# Reading an antibody interface with CutA, mutation by mutation

The starting design is an antibody Fv that cradles the N-terminal loop of its target, the divalent-cation tolerance protein CutA from the TACK group, between its variable domains. However plausible they look, all the structures and binding effects here are computed, not measured.

Target: MLWVCKVGLKIIYTTIGRDDAREFARKLVDGGLAACVNIVDIHSVYRWEGSIYSEDESLLIIKVSEEVFNKTYKYILENHPYELPELLVISPDKVFEKYEDWVINSCTYE

Starting design: VH: QVQLQQSGPGLVKPSGTLSLTCAVSGASITDEDSLSWVRQSPGRGLEWIGGIQLDGITRYSPSLKSRVTMSVDQPKNQFSLHLTSVTAADTAVYYCARLHEETVYWGQGTLVTVSS VL: DIQLTQSPSSLSVSVGDRVTITCRASQAIDDDLAWYQQKPGKAPKLLLYAVDTLASGVPSRFSGSGSGTDFTLTISSLQPEDFATYYCQHNSYYVFFGGGTKVEIK

Predicted starting complex, target first:
Amino acid sequence: MLWVCKVGLKIIYTTIGRDDAREFARKLVDGGLAACVNIVDIHSVYRWEGSIYSEDESLLIIKVSEEVFNKTYKYILENHPYELPELLVISPDKVFEKYEDWVINSCTYE
Amino acid sequence: QVQLQQSGPGLVKPSGTLSLTCAVSGASITDEDSLSWVRQSPGRGLEWIGGIQLDGITRYSPSLKSRVTMSVDQPKNQFSLHLTSVTAADTAVYYCARLHEETVYWGQGTLVTVSS
Amino acid sequence: DIQLTQSPSSLSVSVGDRVTITCRASQAIDDDLAWYQQKPGKAPKLLLYAVDTLASGVPSRFSGSGSGTDFTLTISSLQPEDFATYYCQHNSYYVFFGGGTKVEIK
């Protein structure tokens, strides 16, 4: 609807091996596909093919403009080293305006 | 019933400030309202300038944001537009608008000419 | 930023004609797509929102469709009061308008 304010960014959660995390994050930022990527050391516990696994990996918290989001999502699908990557998209209800502006201006569409 | 009445000068000198006010009658401005300014230049289509909500949240068109401010005067039931450092490219018909629920209320339009 | 390209920019038609106006977004957008009618000297009037939802008081001869990048406004049988300029509009973080389509008497 005309002039209804919308949030201008999305957050993507994905997990990746610790050895790959920094390079993958850097490529996203260098390519204008993310404004910022937080890298968090995590322990993951999950069931796979009847067995329970416990692994050390990294969580990437990716901040990206709404305008660039589809390109970023596609890039991650095509370049993620996992066969079945975790890819969760979160739409914030509210964002601090100056941070939102910074995210939007830090992403490139072209 | 609900009416938006615009006021402000129709002639502004280059490098000056364009200032317009929109007075709302027949309803009070509430935190459920989206208040905006739109302009339309001769031979061009509609251009959104920006919007403001009662809680102070503003959003401005990126091409204009360095020169535009908006405000709401809730006691007077009015909202305003200021556009600084104007040039001939800012000559346009200016509209205020109020989105309330699923209805868009428009002001009558003000032709603002930027000329020496 | 998103650009909305309307086509045609103008058309000449007769009363009773079926009229189709298109709006193409420079990238895929959601369903926050609205259509406005504007007559000379008047403010725009909301016709449709959310792609295909008629605004209050708008006749059923107006309809909307589309998704992704391609959106359409249709007037099933043009009436004399429908000669006007039509604009599409999308909002995300910012608000964007199409360039307009002028519907004139043939």

Numbering runs sequentially along each chain, and antibody residues are marked heavy-chain or light-chain. Target W3 nestles among heavy-chain residues including W48, L99 and W106, while target K6 forms salt bridges with light-chain D30 and D32. Each mutant is built on and compared with the incumbent, the best design so far.

## Heavy-chain S36A, I57F and L99V

Is there any binding benefit from these mutations? Yes, a predicted benefit, and this mutant becomes the incumbent.

Heavy-chain I57 only grazes the target, whereas the larger phenylalanine rests against target V4 and K6. Heavy-chain positions 36 and 99 shrink and trade target W3 for L2, which the alanine just brushes. The loop appears to reseat, but no single mutation can take the credit.

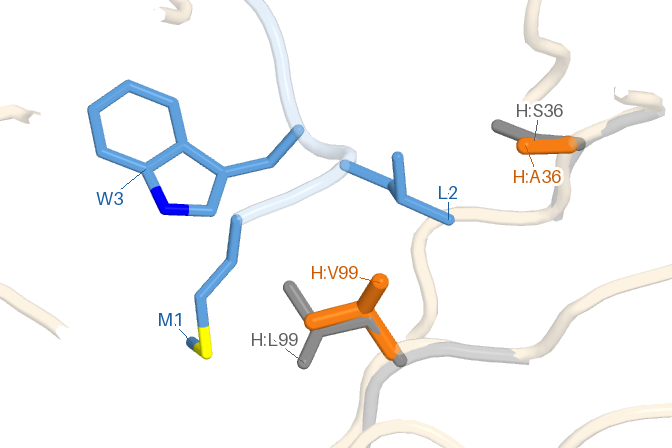
Heavy-chain L99V and S36A near target M1, L2 and W3, with the old binder laid onto the new pose (old side chains gray, new orange, target blue). Each close-up shows one of several predicted models, with close polar atoms joined by dashes; the text counts only contacts that most of the models share.

## Light-chain D30S and H90Y

Does this pair hurt or help binding? Neither, in the prediction, so the incumbent stays.

Light-chain position 30 makes no lasting contact as aspartate or serine. Light-chain Y90 keeps the histidine's hydrogen bond to target E67 and adds packing there, without evident gain.

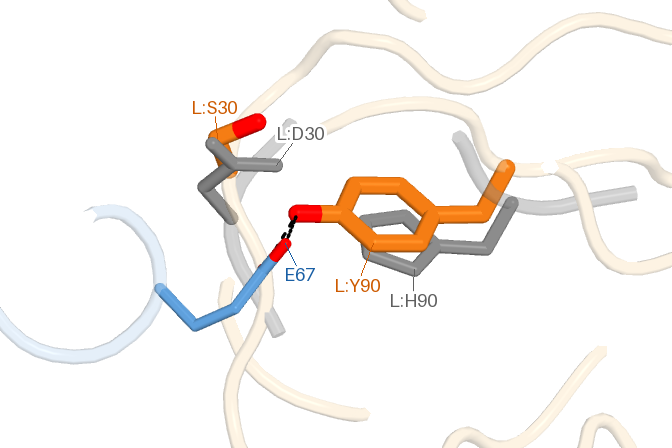
Light-chain H90Y and D30S with target E67.

## Heavy-chain F57Y, light-chain N91S and Y93D

True or false: these mutations make the antibody a weaker binder? True, predicted binding is far weaker, and they are dropped.

In the incumbent, light-chain N91 hydrogen-bonds to the backbone of target M1 and W3, while light-chain Y93 lies across target C5, V7, G8, E100 and I104. Aspartate would remove that ring and bring a like charge near target E100. The mutant has no reliable pose, so this is inference, and the other mutations may contribute.

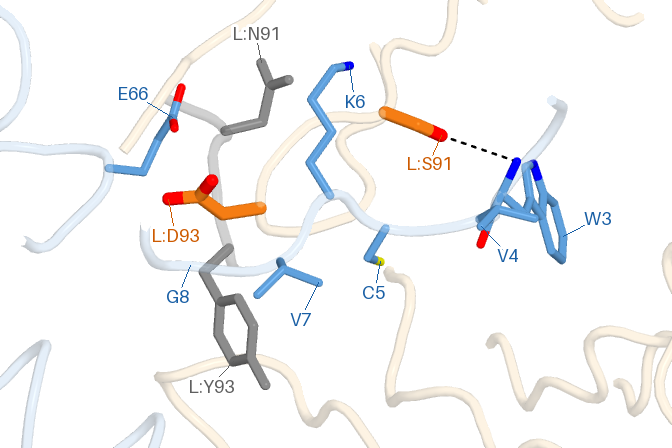
Light-chain Y93D and N91S with target W3 through G8 and E66.

## Light-chain N91S and Y93K

Should you expect this pair to leave binding intact, or change it? Expect a change, much for the worse; the incumbent stays.

Lysine could in principle pair with target E100, yet the mutant cannot be placed with confidence. Opposite charge apparently does not make up for losing both the ring and the asparagine's amide.

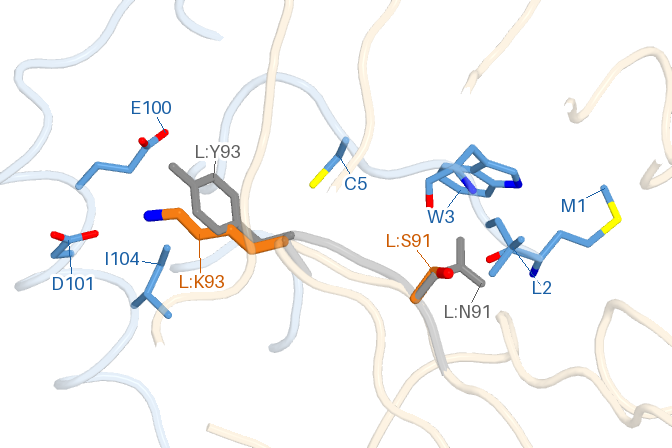
Light-chain Y93K and N91S laid onto the earlier pose, near target M1, W3, E100 and I104.

## Light-chain D30R and H90K

Does binding gain anything from these positive charges? Nothing. They are a large predicted liability and are discarded.

Light-chain H90 hydrogen-bonds to target E67, so lysine might seem a natural replacement, while light-chain D30 has no steady partner to lose. With no dependable pose for the mutant, contacts do not explain the result.

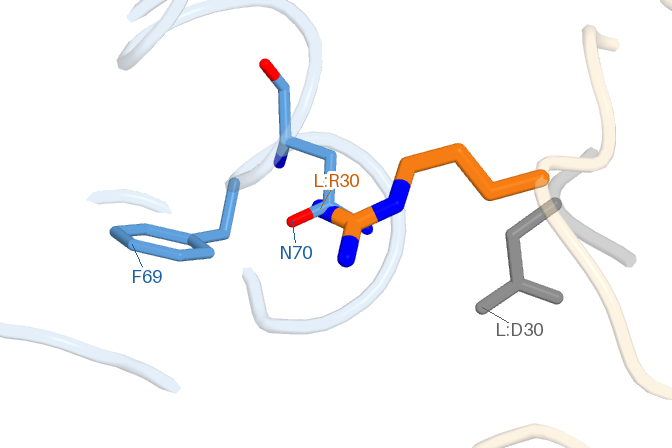
Light-chain D30R laid onto the earlier pose, near target F69 and N70.

## Light-chain A28Y

Would you say this mutation hurts or helps? It helps predicted binding and is carried forward.

Alanine touches only target Y109. Tyrosine also reaches target V68 and K71 on a helix, and its backbone hydrogen-bonds to that of target Y109. Nearby, light-chain D30 gains hydrogen bonds to target E67 and N70. The ring probably covers surface that a methyl group cannot reach.

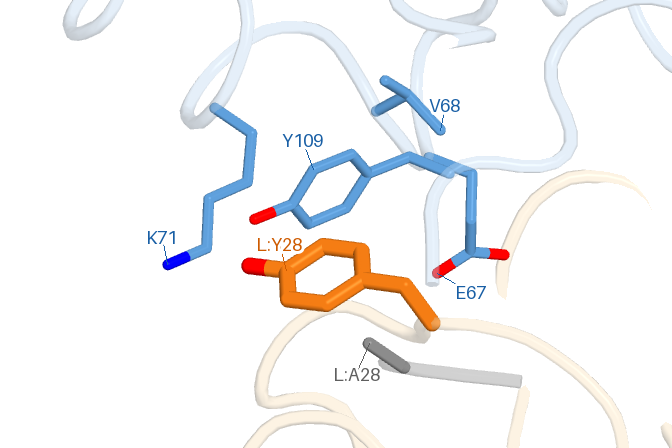
Light-chain A28Y with target E67, V68, K71 and Y109.

## Light-chain Q89K

Is it true that this mutation weakens binding? True, modelled binding becomes far weaker, so glutamine stays.

Glutamine sits against target M1 and hydrogen-bonds to its backbone. Lysine finds no stable partner, and contacts elsewhere with target W3 and E67 disappear. A charge may be hard to accommodate where the antibody's domains meet.

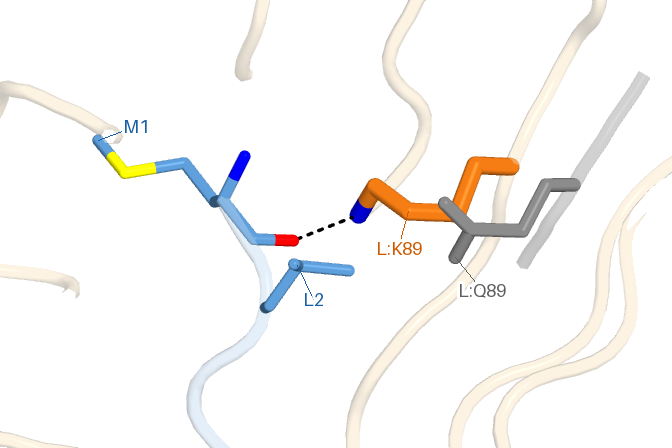
Light-chain Q89K with target M1 and L2.

## Light-chain D30N and S92N

Will these asparagines leave binding intact, or change it? They change it for the better in the prediction, and both join the incumbent.

Light-chain N92 keeps its backbone pairing with target C5, now packs against target E66 and E67, and hydrogen-bonds to the latter's backbone. Light-chain N30 gives up the bond to target N70 but also leans on target E67. Neutral amides plausibly suit this acidic patch by offering contact without repulsion.

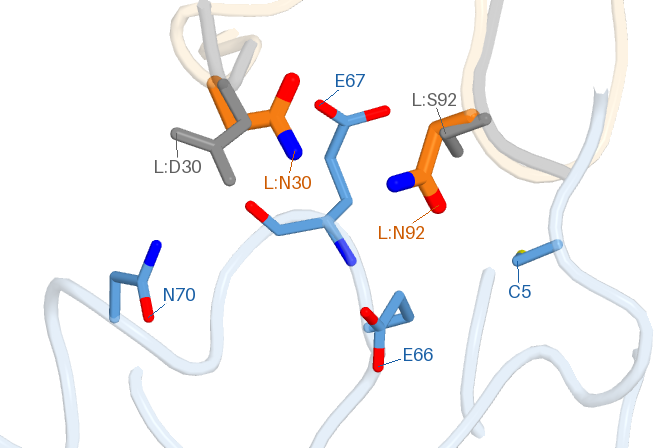
Light-chain S92N and D30N with target C5, E66, E67 and N70.

## Heavy-chain R59Y

Any binding benefit from tyrosine here? None. It is a severe predicted liability, and arginine stays.

Arginine lies along target V4 and hydrogen-bonds to the backbone of target C5 and K6. The mutant has no trustworthy pose, perhaps because a rigid ring cannot reproduce arginine's flexible reach and array of donors.

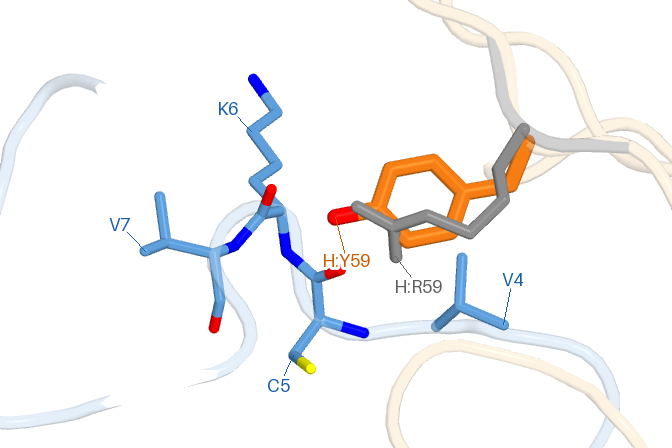
Heavy-chain R59Y laid onto the earlier pose, near target V4 through V7.

## Light-chain N92S

Does returning to serine hurt or help? It hurts predicted binding, so asparagine remains.

Serine still hydrogen-bonds to target C5 and E67, but loses the packing on target E66 and E67 and the bond to the latter's backbone. This reversal shows that light-chain N92 contributes in its own right; it does not settle the value of light-chain N30.

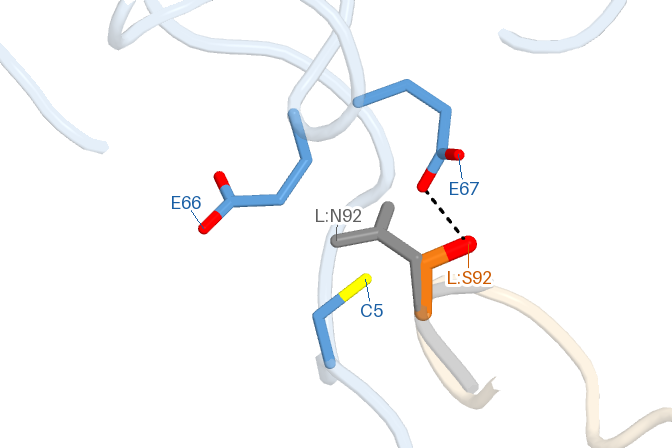
Light-chain N92S with target C5, E66 and E67.

## Heavy-chain R59N

True or false: asparagine here makes a weaker binder? True, a far weaker one by computation, and the incumbent holds.

No convincing pose emerges. Asparagine can donate hydrogen bonds but is probably too short to reach the backbone of target C5 and K6. Taken with the tyrosine result, this suggests that both length and donor geometry matter.

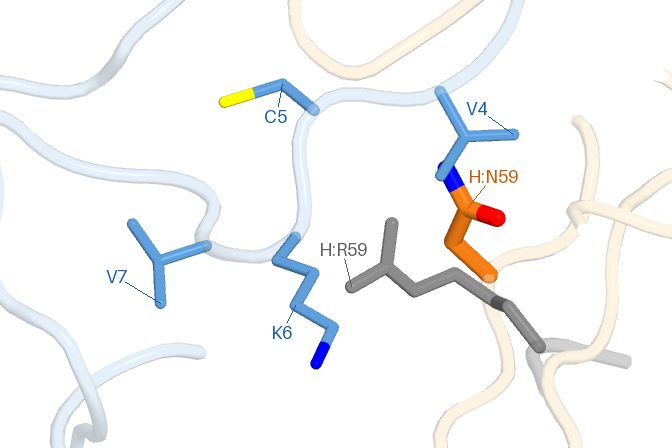
Heavy-chain R59N with target V4 through V7.

## Heavy-chain S34T and light-chain Y49S

Should you expect binding to stay intact with this pair, or to change? Expect a large change for the worse; neither is kept.

Heavy-chain S34 packs against target W3, whereas threonine only skims target W3 and V4. Light-chain position 49 loses its ring and touches target L2 instead of M1. Either the added branch or the lost aromatic surface could unsettle the loop.

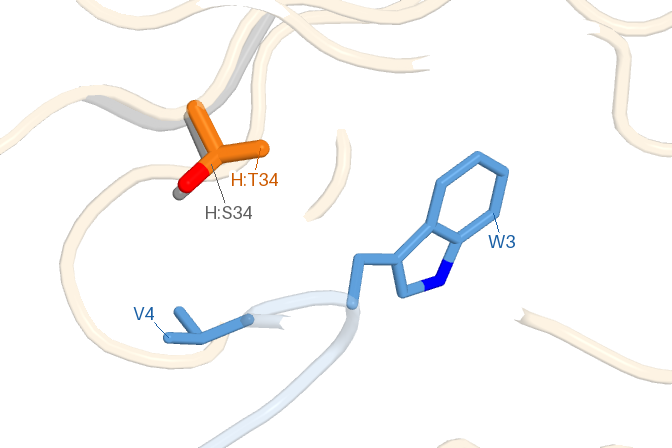
Heavy-chain S34T near target W3 and V4, with the old binder laid onto the new pose.

## Heavy-chain V99L and light-chain Y28A

Is there any benefit in restoring these starting residues? None. Together they are a predicted liability and are set aside.

Light-chain A28 loses target V68 and K71, while heavy-chain L99 swaps target L2 for W3. The earlier gain from light-chain A28Y makes the missing ring a likely cause, but the leucine's share is unknown.

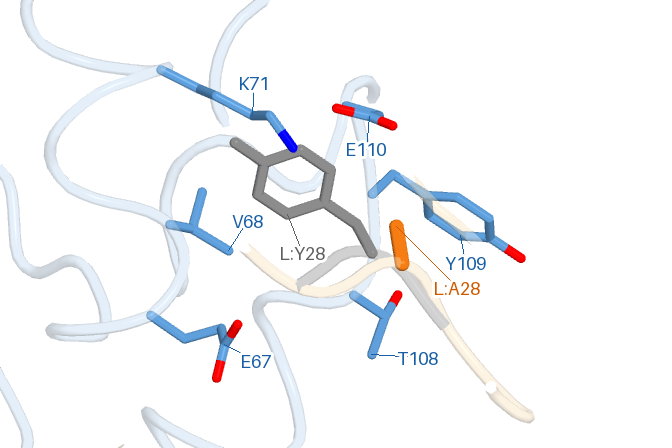
Light-chain Y28A with target E67, V68, K71 and Y109.

## Light-chain Y93S

Does this mutation hurt or help binding? It hurts greatly in the prediction, so tyrosine stays.

Tyrosine spans target C5 and G8 in the loop and target E100 and I104 on a helix. Serine merely brushes the loop, and neighbouring light-chain N91 and N92 lose contacts too. The ring seems to brace this whole stretch.

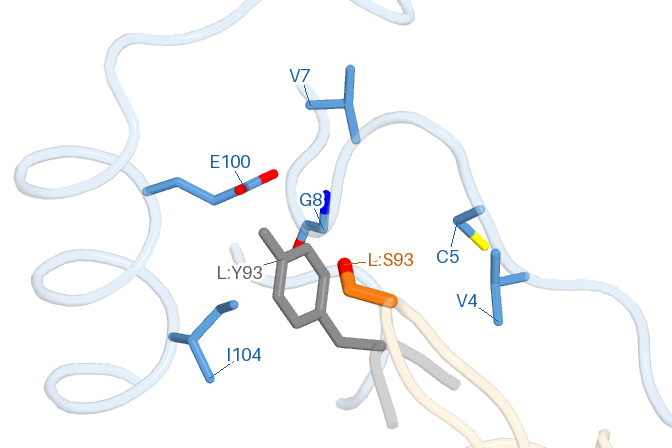
Light-chain Y93S with target C5, G8, E100 and I104.

## Heavy-chain F57R and R59S, light-chain Y28I

True or false: this combination weakens binding? True, predicted binding falls steeply, and the incumbent remains.

The mutant replaces the ring on target V4 and K6, the arginine holding the loop's backbone, and the ring on target V68 and K71. Its pose is uncertain. Earlier mutants suggest that losing heavy-chain R59 could suffice, and a new arginine nearby does not rescue the combination.

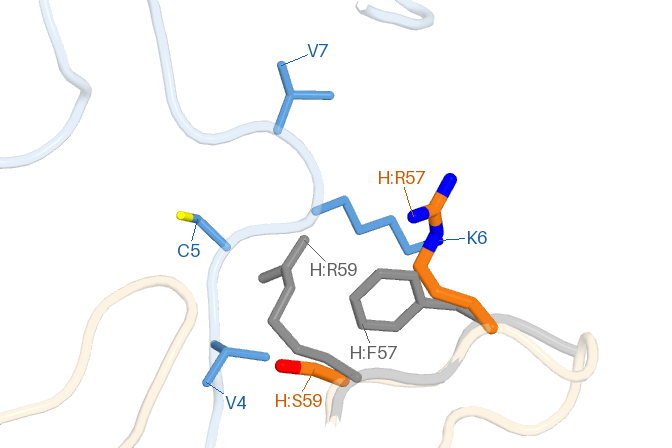
Heavy-chain F57R and R59S laid onto the earlier pose, near target V4 through V7.

## Light-chain Y93F

Will removing this hydroxyl leave binding intact, or change it? It leaves predicted binding essentially intact, and the incumbent keeps its tyrosine.

Phenylalanine loses the hydrogen bond to target E100 but retains the packing and adds target V7. Set beside the serine mutant, this points to the ring as the important part.

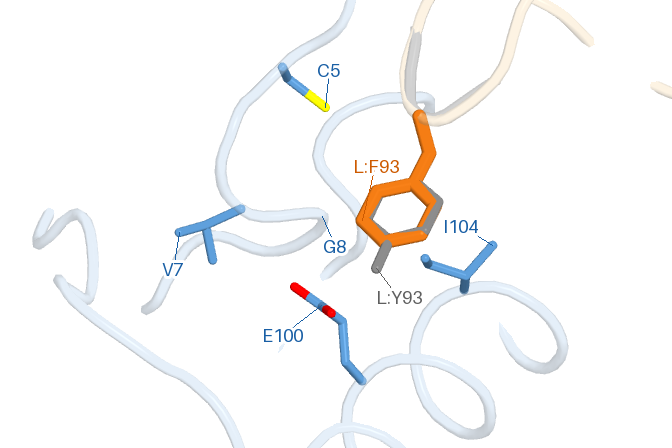
Light-chain Y93F with target C5, V7, G8, E100 and I104.

## The final design and what CutA wants

The best design carries heavy-chain S36A, I57F and L99V with light-chain A28Y, D30N and S92N. It is predicted to bind far better than the start, with a confidently modelled interface.

Final design: VH: QVQLQQSGPGLVKPSGTLSLTCAVSGASITDEDSLAWVRQSPGRGLEWIGGIQLDGFTRYSPSLKSRVTMSVDQPKNQFSLHLTSVTAADTAVYYCARVHEETVYWGQGTLVTVSS VL: DIQLTQSPSSLSVSVGDRVTITCRASQYINDDLAWYQQKPGKAPKLLLYAVDTLASGVPSRFSGSGSGTDFTLTISSLQPEDFATYYCQHNNYYVFFGGGTKVEIK

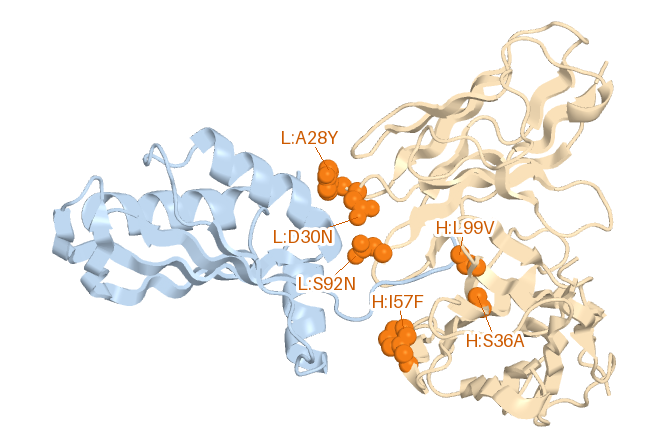
The final complex, with the target pale blue, the binder pale orange and side chains that differ from the start as orange spheres.

The predictions favor a binder that encloses the target's greasy N-terminus while hydrogen-bonding to its backbone. That means glutamine at light-chain 89 and arginine at heavy-chain 59. Light-chain Y49 and N91 and heavy-chain S34, F57 and V99 also line this site, though they are tested only in combinations.

Around the loop, the predictions favor an aromatic ring at light-chain 93, tyrosine at light-chain 28 against target V68, K71 and Y109, and asparagine at light-chain 92 beside target E66 and E67. They argue against shrinking those side chains, replacing heavy-chain R59, putting lysine at light-chain 89, or assuming that a positive charge will help just because a target glutamate lies nearby.